Reshaping a minibinder against a bacterial DUF91 domain protein

The target, a bacterial DUF91 domain-containing protein, offered the binder a surface in two parts. On one side, a helix and a neighboring loop exposed tryptophan, methionine and leucine side chains. On the other lay a cluster of charged residues, several of them on strands. An 87-residue minibinder covered this surface mainly with its first two helices.

Target sequence: MRVKYEIRRNYPHMIGEDRLVWERFIKEKPGFFDEVEYDVHVGEGMSMPDNWDDKDMKWAKELTQKRIDVIGFRGNEIILVEIKRRVNLATLGQVLGYKFLYEREENLVGKTKSIVIAAVADVDDRDVLGHYDIKLFIA

Starting binder: HLSKADKEVLMKYAKAIEKAEKEGRDELADKLMVAMQKLLHILGAGFTPEQKEVARKIAMLQLEILMENPDLTPEEALKKAIEEYNQ

The predicted pose of the binder on its target:
């Protein structure tokens, strides 16, 4: 569900330090997005037992799916946002995987961008992300 | 049908996995996923409520043991959890 790009009292599934990073980004760039969507589930989740009913299967799928922290909408752009305290090389795999799953499920292959917003990143991690066209913002 | 107690344990595993992933502890996250997958299958099986309660308690001990001793395999942590449960 799309909501305004603004400081909020609560963010779905945003853990302590990630919340602080996100709020600093909003304050530093208060018009960066038009709208956002939080905690977007992608993928099939963990393998489920064959004999669960549909309600329990859906609940467990949602519990174990991969989750994109924020999807930002800016004009016609769709931007997948990963929020981290500290970037590492696993962050690249996470971002690329989320982009792949989201684009396939939404029929948007090649039509999204990805960014990382973090408190801390090494120069090498910034360079690697940049090579894959993933902009890194320090907040 | 998943009970409230089943969901509570599964949510604790999911939260621990998410925390490990966010902290870059990918090996620990994988071990927790293995343990959670086994718990999902047990809770989906036709066990009695009493047997499921035992499974939930052992699964919670296994979670705590893996968090405190991340070098253990899920199987080693399970054996320790069973030993603690039987004390």
């Amino acid at each position: 569900m799309r909501v305004k790009y603004e400081i909020r009292r609560n963010y779905p599934h945003m853990i302590g330090e990630d919340r602080l990073v996100w709020e600093r980004f909003i304050k530093e760039k208060p018009g960066f997005f038009d709208e956002v969507e939080y905690d977007v589930h992608v993928g099939e989740g963990m393998s489920m037992p064959d004999n669960w009913d549909d309600k329990d299967m859906k609940w467990a799928k949602e519990l174990t799916q991969k989750r994109i922290d924020v999807i930002g909408f800016r004009g016609n752009e769709i931007i997948l946002v990963e929020i981290k305290r500290r970037v590492n090389l696993a962050t690249l795999g996470q971002v690329l995987g989320y982009k792949f799953l989201y684009e396939r499920e939404e029929n948007l292959v090649g039509k999204t961008k990805s960014i990382v917003i973090a408190a801390v990143a090494d120069v090498d991690d910034r360079d690697v992300l940049g090579h894959y066209d993933i902009k890194l913002f320090i907040a | 049908h998943l009970s409230k107690a089943d969901k509570e344990v599964l949510m604790k595993y999911a939260k621990a996995i998410e925390k490990a992933e966010k902290e870059g502890r990918d090996e620990l996250a994988d071990k927790l996923m293995v343990a959670m997958q086994k718990l999902l299958h047990i809770l989906g099986a036709g066990f009695t409520p009493e047997q499921k309660e035992v499974a939930r308690k052992i699964a919670m001990l296994q979670l705590e043991i893996l968090m405190e001793n991340p070098d253990l395999t899920p199987e080693e942590a399970l054996k320790k959890a069973i030993e603690e449960y039987n004390q």

All structures and binding outcomes here were computed from models, and none was measured. Each round altered the current lead, meaning the best design up to that point.

Round 1. Glutamate 18 was changed to glutamine and leucine 43 to tyrosine. The glutamate, in the binder's first helix, had formed a salt bridge with target Arg67, while the leucine, in the second, only grazed target Trp52. The variant was predicted to bind better and became the current lead. Gln18 rested against Arg67, and Tyr43 still only grazed Trp52. The salt bridge was evidently dispensable, but the contacts did not explain the gain.

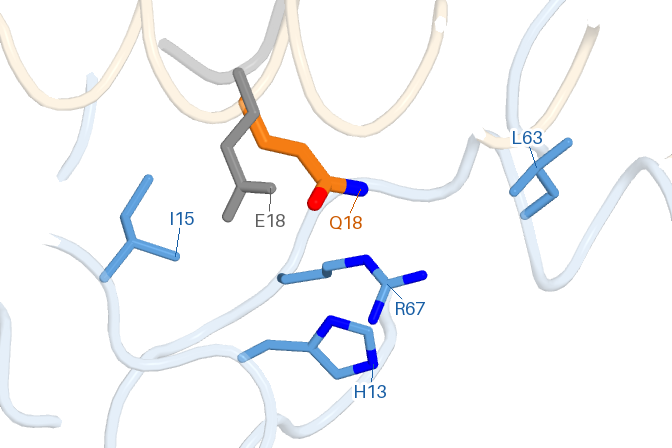
Glutamate 18 to glutamine near target His13, Ile15, Leu63 and Arg67, with the old side chain gray, the new one orange and target residues blue. Dashes in these pictures mark polar contacts in a single prediction; a bond that most other predictions lack is treated as absent in the text.

Round 2. Aspartate 26, in the second helix and lightly touching target Ala90, was changed to lysine. The binder bearing this change was predicted to engage the target far less tightly than the current lead, and was dropped. Lys26 found no steady partner. So small a lost contact hardly explained the drop, though a positive charge may have been unwelcome near the target's basic stretch around Lys84.

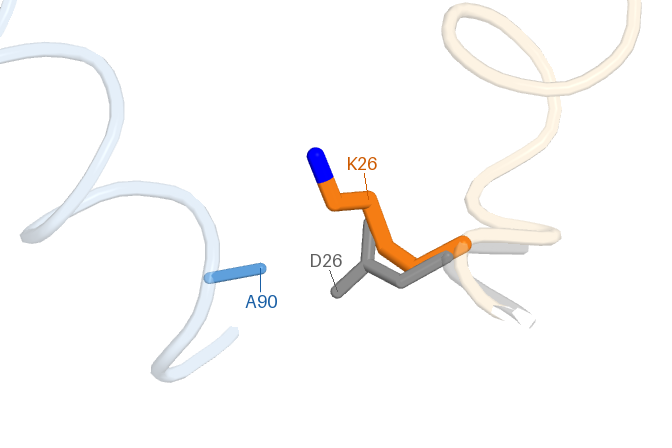
Aspartate 26 to lysine, with target Ala90.

Round 3. Leucine 2 was changed to methionine and glutamate 21 to glutamine. From the binder's opening loop, Leu2 had packed against target Trp52, Asp56 and Trp59, with its backbone hydrogen-bonded to Asp56. The backbone of Glu21, in the first helix, had bonded to target Lys84. The pair pushed predicted binding downward and was not kept. Met2 retained the packing without the hydrogen bond, and Gln21 merely brushed target Lys84 and Gln94. Either lost bond could have mattered.

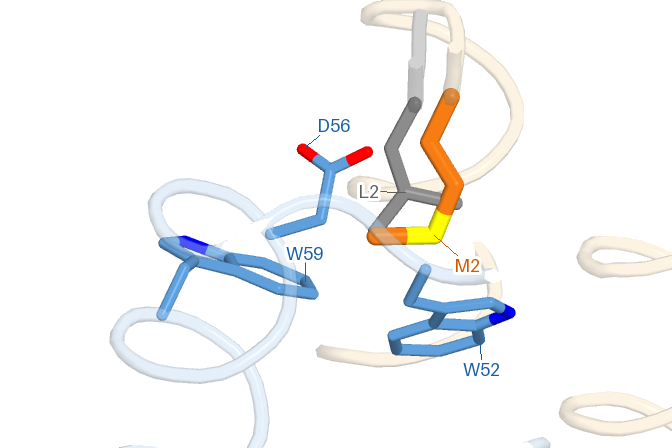
Leucine 2 to methionine, with target Trp52, Asp56 and Trp59.

Round 4. Leucine 2, lying against target Trp52, Asp56 and Trp59, was changed to serine. With this change, the binder was expected to hold the target much more loosely, so leucine stayed. The model could not place the variant reliably. A small polar side chain probably could not cover the tryptophan rings as leucine had.

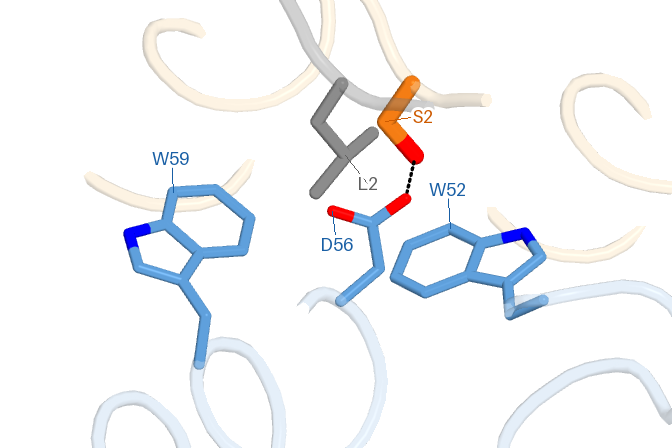
Leucine 2 to serine, with target Trp52, Asp56 and Trp59.

Round 5. In the first helix, methionine 11 was changed to glutamine and alanine 14 to valine. Both had touched target Leu63, and the methionine also lay on target Trp59. With these in place, the binder underperformed the current lead in the prediction and was set aside. The new residues kept the same partners, but binder Gln18, Gln37 and Leu40 lost contacts with target Arg67, Ser47 and Met46, respectively. A polar amide on a greasy patch, or valine's extra bulk, may have shifted the binder.

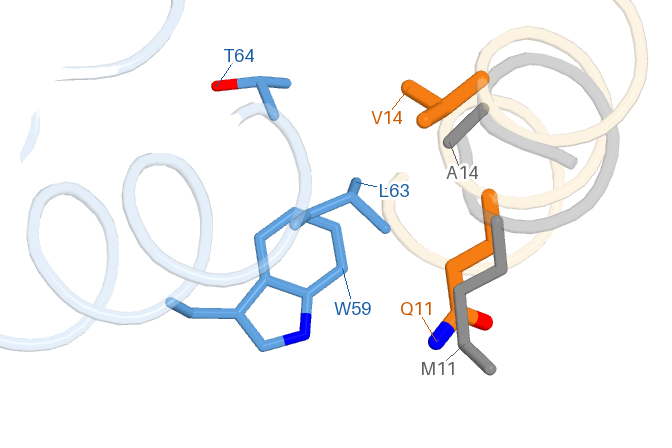
Methionine 11 to glutamine and alanine 14 to valine, with target Trp59, Leu63 and Thr64.

Round 6. In the second helix, aspartate 26 was changed to isoleucine and leucine 40 to methionine. The aspartate had skimmed target Ala90, and the leucine had packed against target Met46, Met48 and Trp52. The variant's affinity was estimated to be higher than that of the current lead, which it replaced. Ile26 packed against Ala90, while Met40 kept leucine's partners and reached target Pro49, as did binder His41. Gln18 loosened from target Arg67. Added nonpolar contact at either changed position plausibly accounted for the gain.

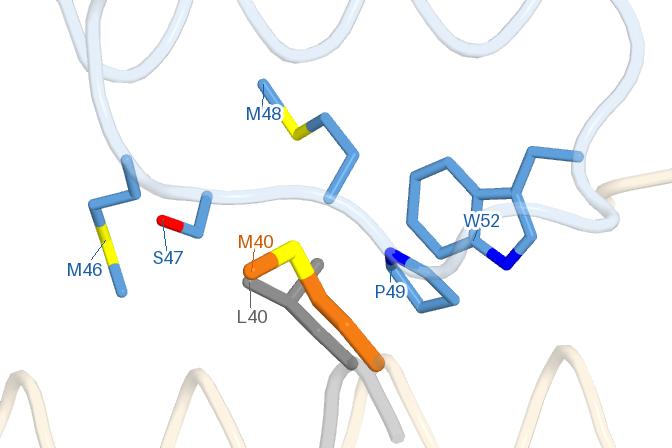
Leucine 40 to methionine, with target Met46, Ser47, Met48, Pro49 and Trp52.

Round 7. Glutamine 18 was changed to aspartate and lysine 22 to tyrosine. The glutamine had lightly touched target Leu63 and Arg67. Lys22, in the first helix, had formed salt bridges with target Asp18, Asp69 and Glu82, and hydrogen bonds with target Ile83 and Lys84. The variant was predicted to bind worse and was discarded. The binder's new aspartate bonded to target His13, while Tyr22 packed against target Ile15, Asp18 and Lys84 and bonded to target Asp18 and the Arg85 backbone. These contacts probably could not replace a positive charge among acidic residues.

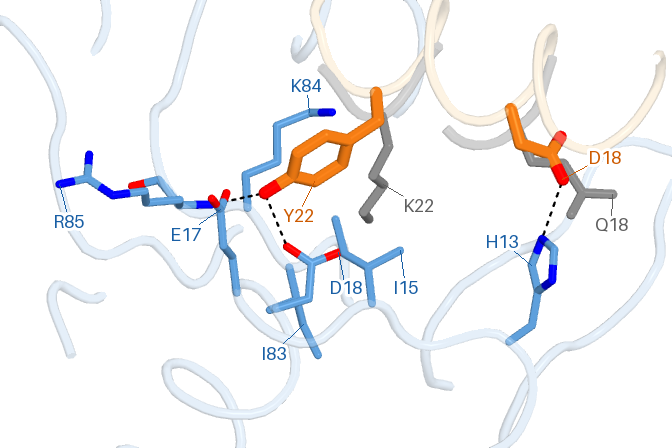
Lysine 22 to tyrosine and glutamine 18 to aspartate, with target His13, Ile15, Asp18, Lys84 and nearby residues.

Round 8. Lysine 22 was changed to tyrosine and glycine 24 to arginine. The lysine had occupied the target's acidic cluster, and the glycine, in the loop between the first two helices, had just reached target Asn88. This binder was modeled as engaging the target far less tightly, and the current lead stood. No dependable bound arrangement emerged. Besides the likely cost of removing lysine, arginine may have strained a turn that suited flexible glycine.

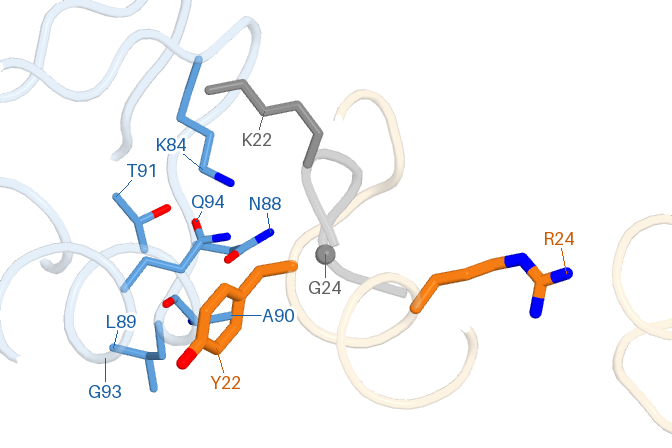
Lysine 22 to tyrosine and glycine 24 to arginine, laid onto the earlier design's pose near target Lys84, Asn88, Ala90 and Gln94.

Round 9. Histidine 41, packed against target Pro49 from the second helix, was changed to asparagine. This pushed predicted binding upward, and the variant became the current lead. Asn41 itself hardly met Pro49, but binder Gln18 gained hydrogen bonds to target His13 and the Leu63 backbone, and binder Tyr43 settled against target Trp52. The smaller side chain may have let the whole binder seat more closely.

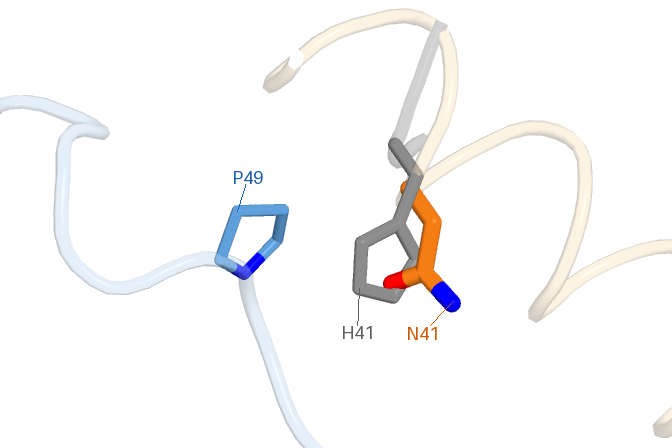
Histidine 41 to asparagine, with target Pro49.

Round 10. Leucine 2, still against target Trp52, Asp56 and Trp59, was changed to phenylalanine. The resulting binder was expected to hold the target much more loosely and was not adopted. Phe2 touched Trp52 and Asp56 but lost Trp59 and the backbone hydrogen bond. Binder Tyr43 also drew away from Trp52, and Gln18 lost its bond to target Leu63. Alongside the serine and methionine results, this suggested that the site required leucine's shape as well as its greasiness.

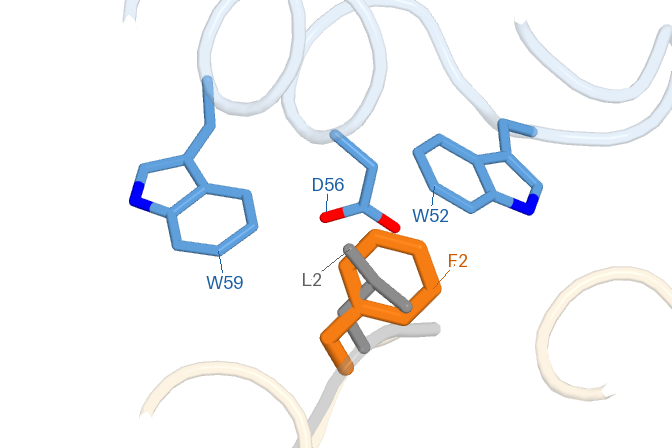
Leucine 2 to phenylalanine, with target Trp52, Asp56 and Trp59.

Round 11. Lysine 7 was changed to leucine and methionine 36 to valine. From the first helix, Lys7 had paired with target Asp56 and lain along Trp59. From the second, Met36 had packed against target Met46 and Thr64. With both in place, the binder fell far short of the current lead in the prediction and was dropped. Its position on the target was uncertain. Leucine could not form the salt bridge and valine lacked methionine's reach, so either might have been responsible.

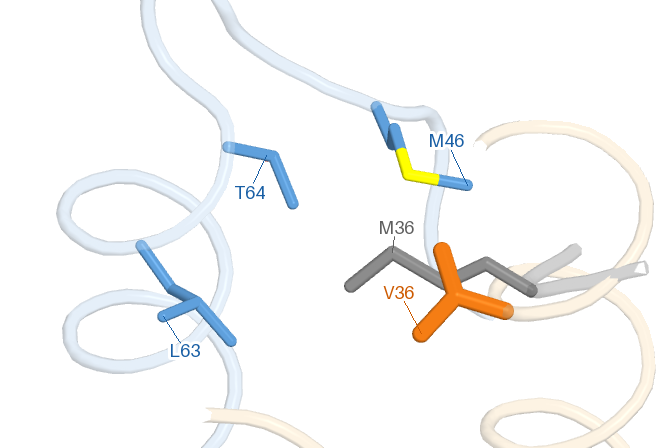
Methionine 36 to valine, with target Met46, Leu63 and Thr64.

Round 12. Leucine 2 was changed to asparagine and lysine 7 to glutamate. Both original residues had contacted target Asp56 and Trp59, and the leucine also met Trp52. Affinity was estimated to be far lower than that of the current lead, which was retained. The model settled on no trustworthy complex. Asparagine presumably covered the tryptophans poorly, and glutamate may have been repelled by Asp56.

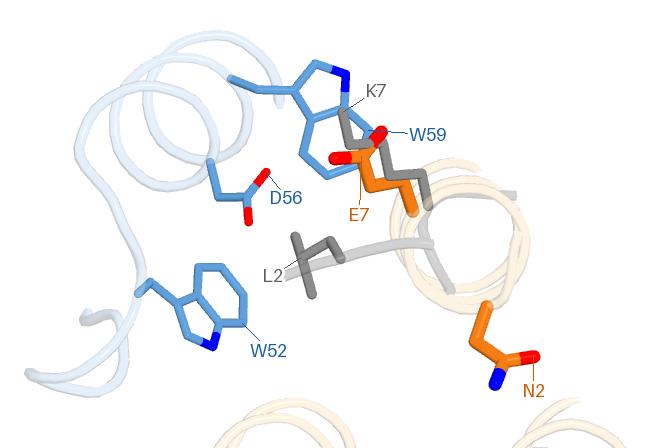
Leucine 2 to asparagine and lysine 7 to glutamate, laid onto the earlier design's pose with target Trp52, Asp56 and Trp59.

Round 13. Lysine 7, the partner of target Asp56 and Trp59, was changed to tyrosine, and glutamine 37 to leucine. The glutamine, in the second helix, had packed against target Met46 and hydrogen-bonded to the Ser47 backbone. The variant was predicted to bind far worse and was abandoned. It could not be placed with confidence either. Tyrosine lacked the charge for Asp56, and leucine's side chain could not hydrogen-bond, so both losses may have contributed.

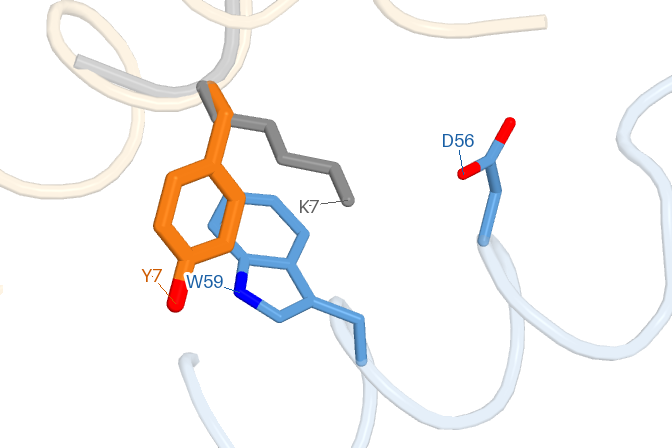
Lysine 7 to tyrosine, laid onto the earlier design's pose with target Asp56 and Trp59.

Round 14. Glutamate 21 was changed to serine and lysine 22 to tyrosine. Glu21 had formed a salt bridge with target Lys66 and bonded through its backbone to target Lys84 and Gln94, while Lys22 engaged the acidic cluster. This binder was predicted to engage the target less tightly than the current lead and was passed over. Ser21 only brushed Lys84 and Gln94. Tyr22 bonded to target Asp18 and Lys84 but missed Asp69 and Glu82. Losing complementary charges at adjacent positions was the likely cost.

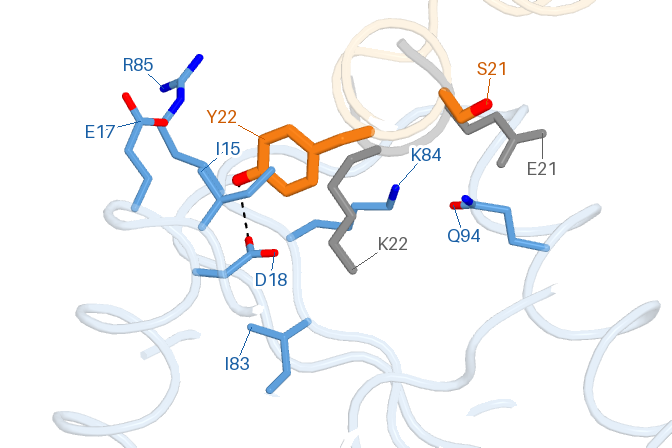
Lysine 22 to tyrosine and glutamate 21 to serine, with target Asp18, Ile83, Lys84, Gln94 and nearby residues.

Round 15. Lysine 22 was changed to tyrosine and glutamine 37 to asparagine. The former had paired with the target's acidic cluster, and the latter had met target Met46 and Ser47. Together they pushed predicted binding sharply downward, and neither was kept. Tyr22 held only target Asp18, and Asn37 scarcely reached Met46 or Ser47. Binder Gln18 and Glu21 also lost hydrogen bonds. The shorter amide probably compounded the missing charge by loosening the other side of the interface.

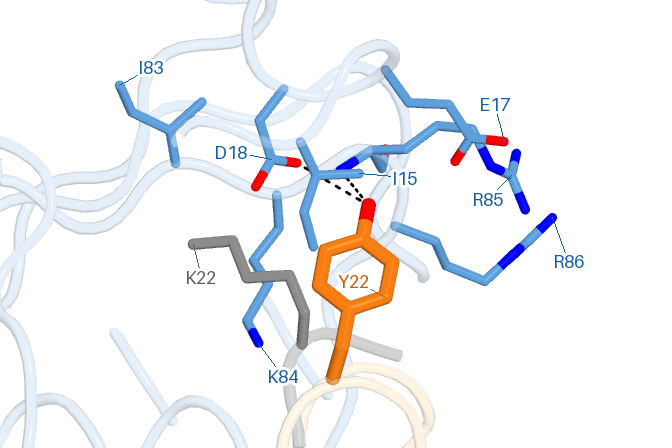
Lysine 22 to tyrosine, with target Ile15, Asp18, Lys84, Arg85 and nearby residues.

Round 16. Asparagine 41, which skimmed target Pro49, was changed to aspartate, and alanine 55, in the third helix with no steady target contact, to glycine. The binder was expected to hold the target about as before, so the current lead remained. Asp41 likewise skimmed Pro49 and Gly55 stayed clear, although binder Tyr43 lost its packing on target Trp52. Position 41 seemed to tolerate a charge on a side chain of similar size.

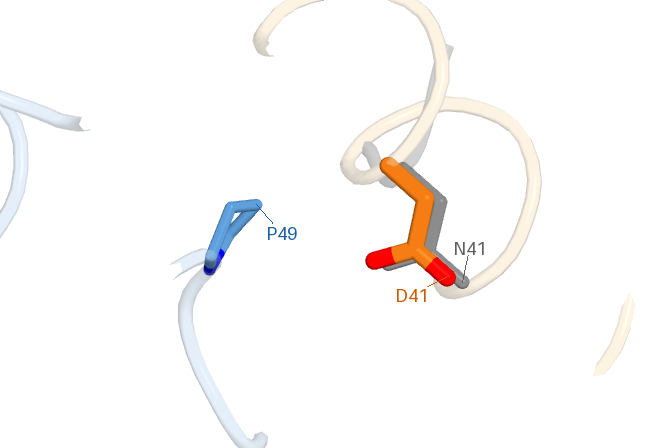
Asparagine 41 to aspartate, with target Pro49.

The best design came from round 9 and was predicted to bind far better than the start, with a confidently modeled interface. It carried glutamate 18 to glutamine, aspartate 26 to isoleucine, leucine 40 to methionine, histidine 41 to asparagine and leucine 43 to tyrosine.

Final binder: HLSKADKEVLMKYAKAIQKAEKEGRIELADKLMVAMQKLMNIYGAGFTPEQKEVARKIAMLQLEILMENPDLTPEEALKKAIEEYNQ

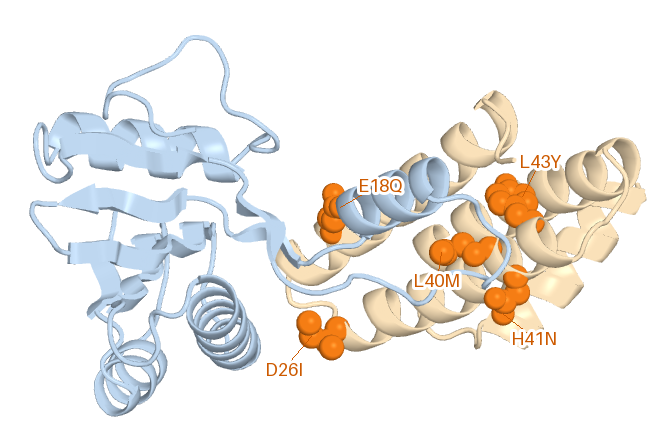
The final complex, with the target pale blue, the binder pale orange and side chains that differ from the start shown as orange spheres.

The predictions favored a nonpolar face over the target's Met46, Met48, Trp52, Trp59 and Leu63, supplied by binder Leu2, Leu10, Met11, Ala14, Met33, Met36, Met40 and Tyr43. Position 2 was especially demanding, with both serine and phenylalanine faring far worse than leucine. At the margins, the models preferred a small polar residue to histidine at 41, and accepted isoleucine but disfavored lysine at 26.

Around that face, they favored lysine at 22 for target Asp18, Asp69 and Glu82, lysine at 7 for target Asp56, and glutamate at 21 for target Lys66. Glutamines at 18 and 37 supplied hydrogen bonds to the target's backbone. These preferences came from paired changes and were therefore less certain individually. Overall, the predictions argued against removing those charges, shortening the side chains at 36 and 37, or putting polar groups against the target's tryptophans.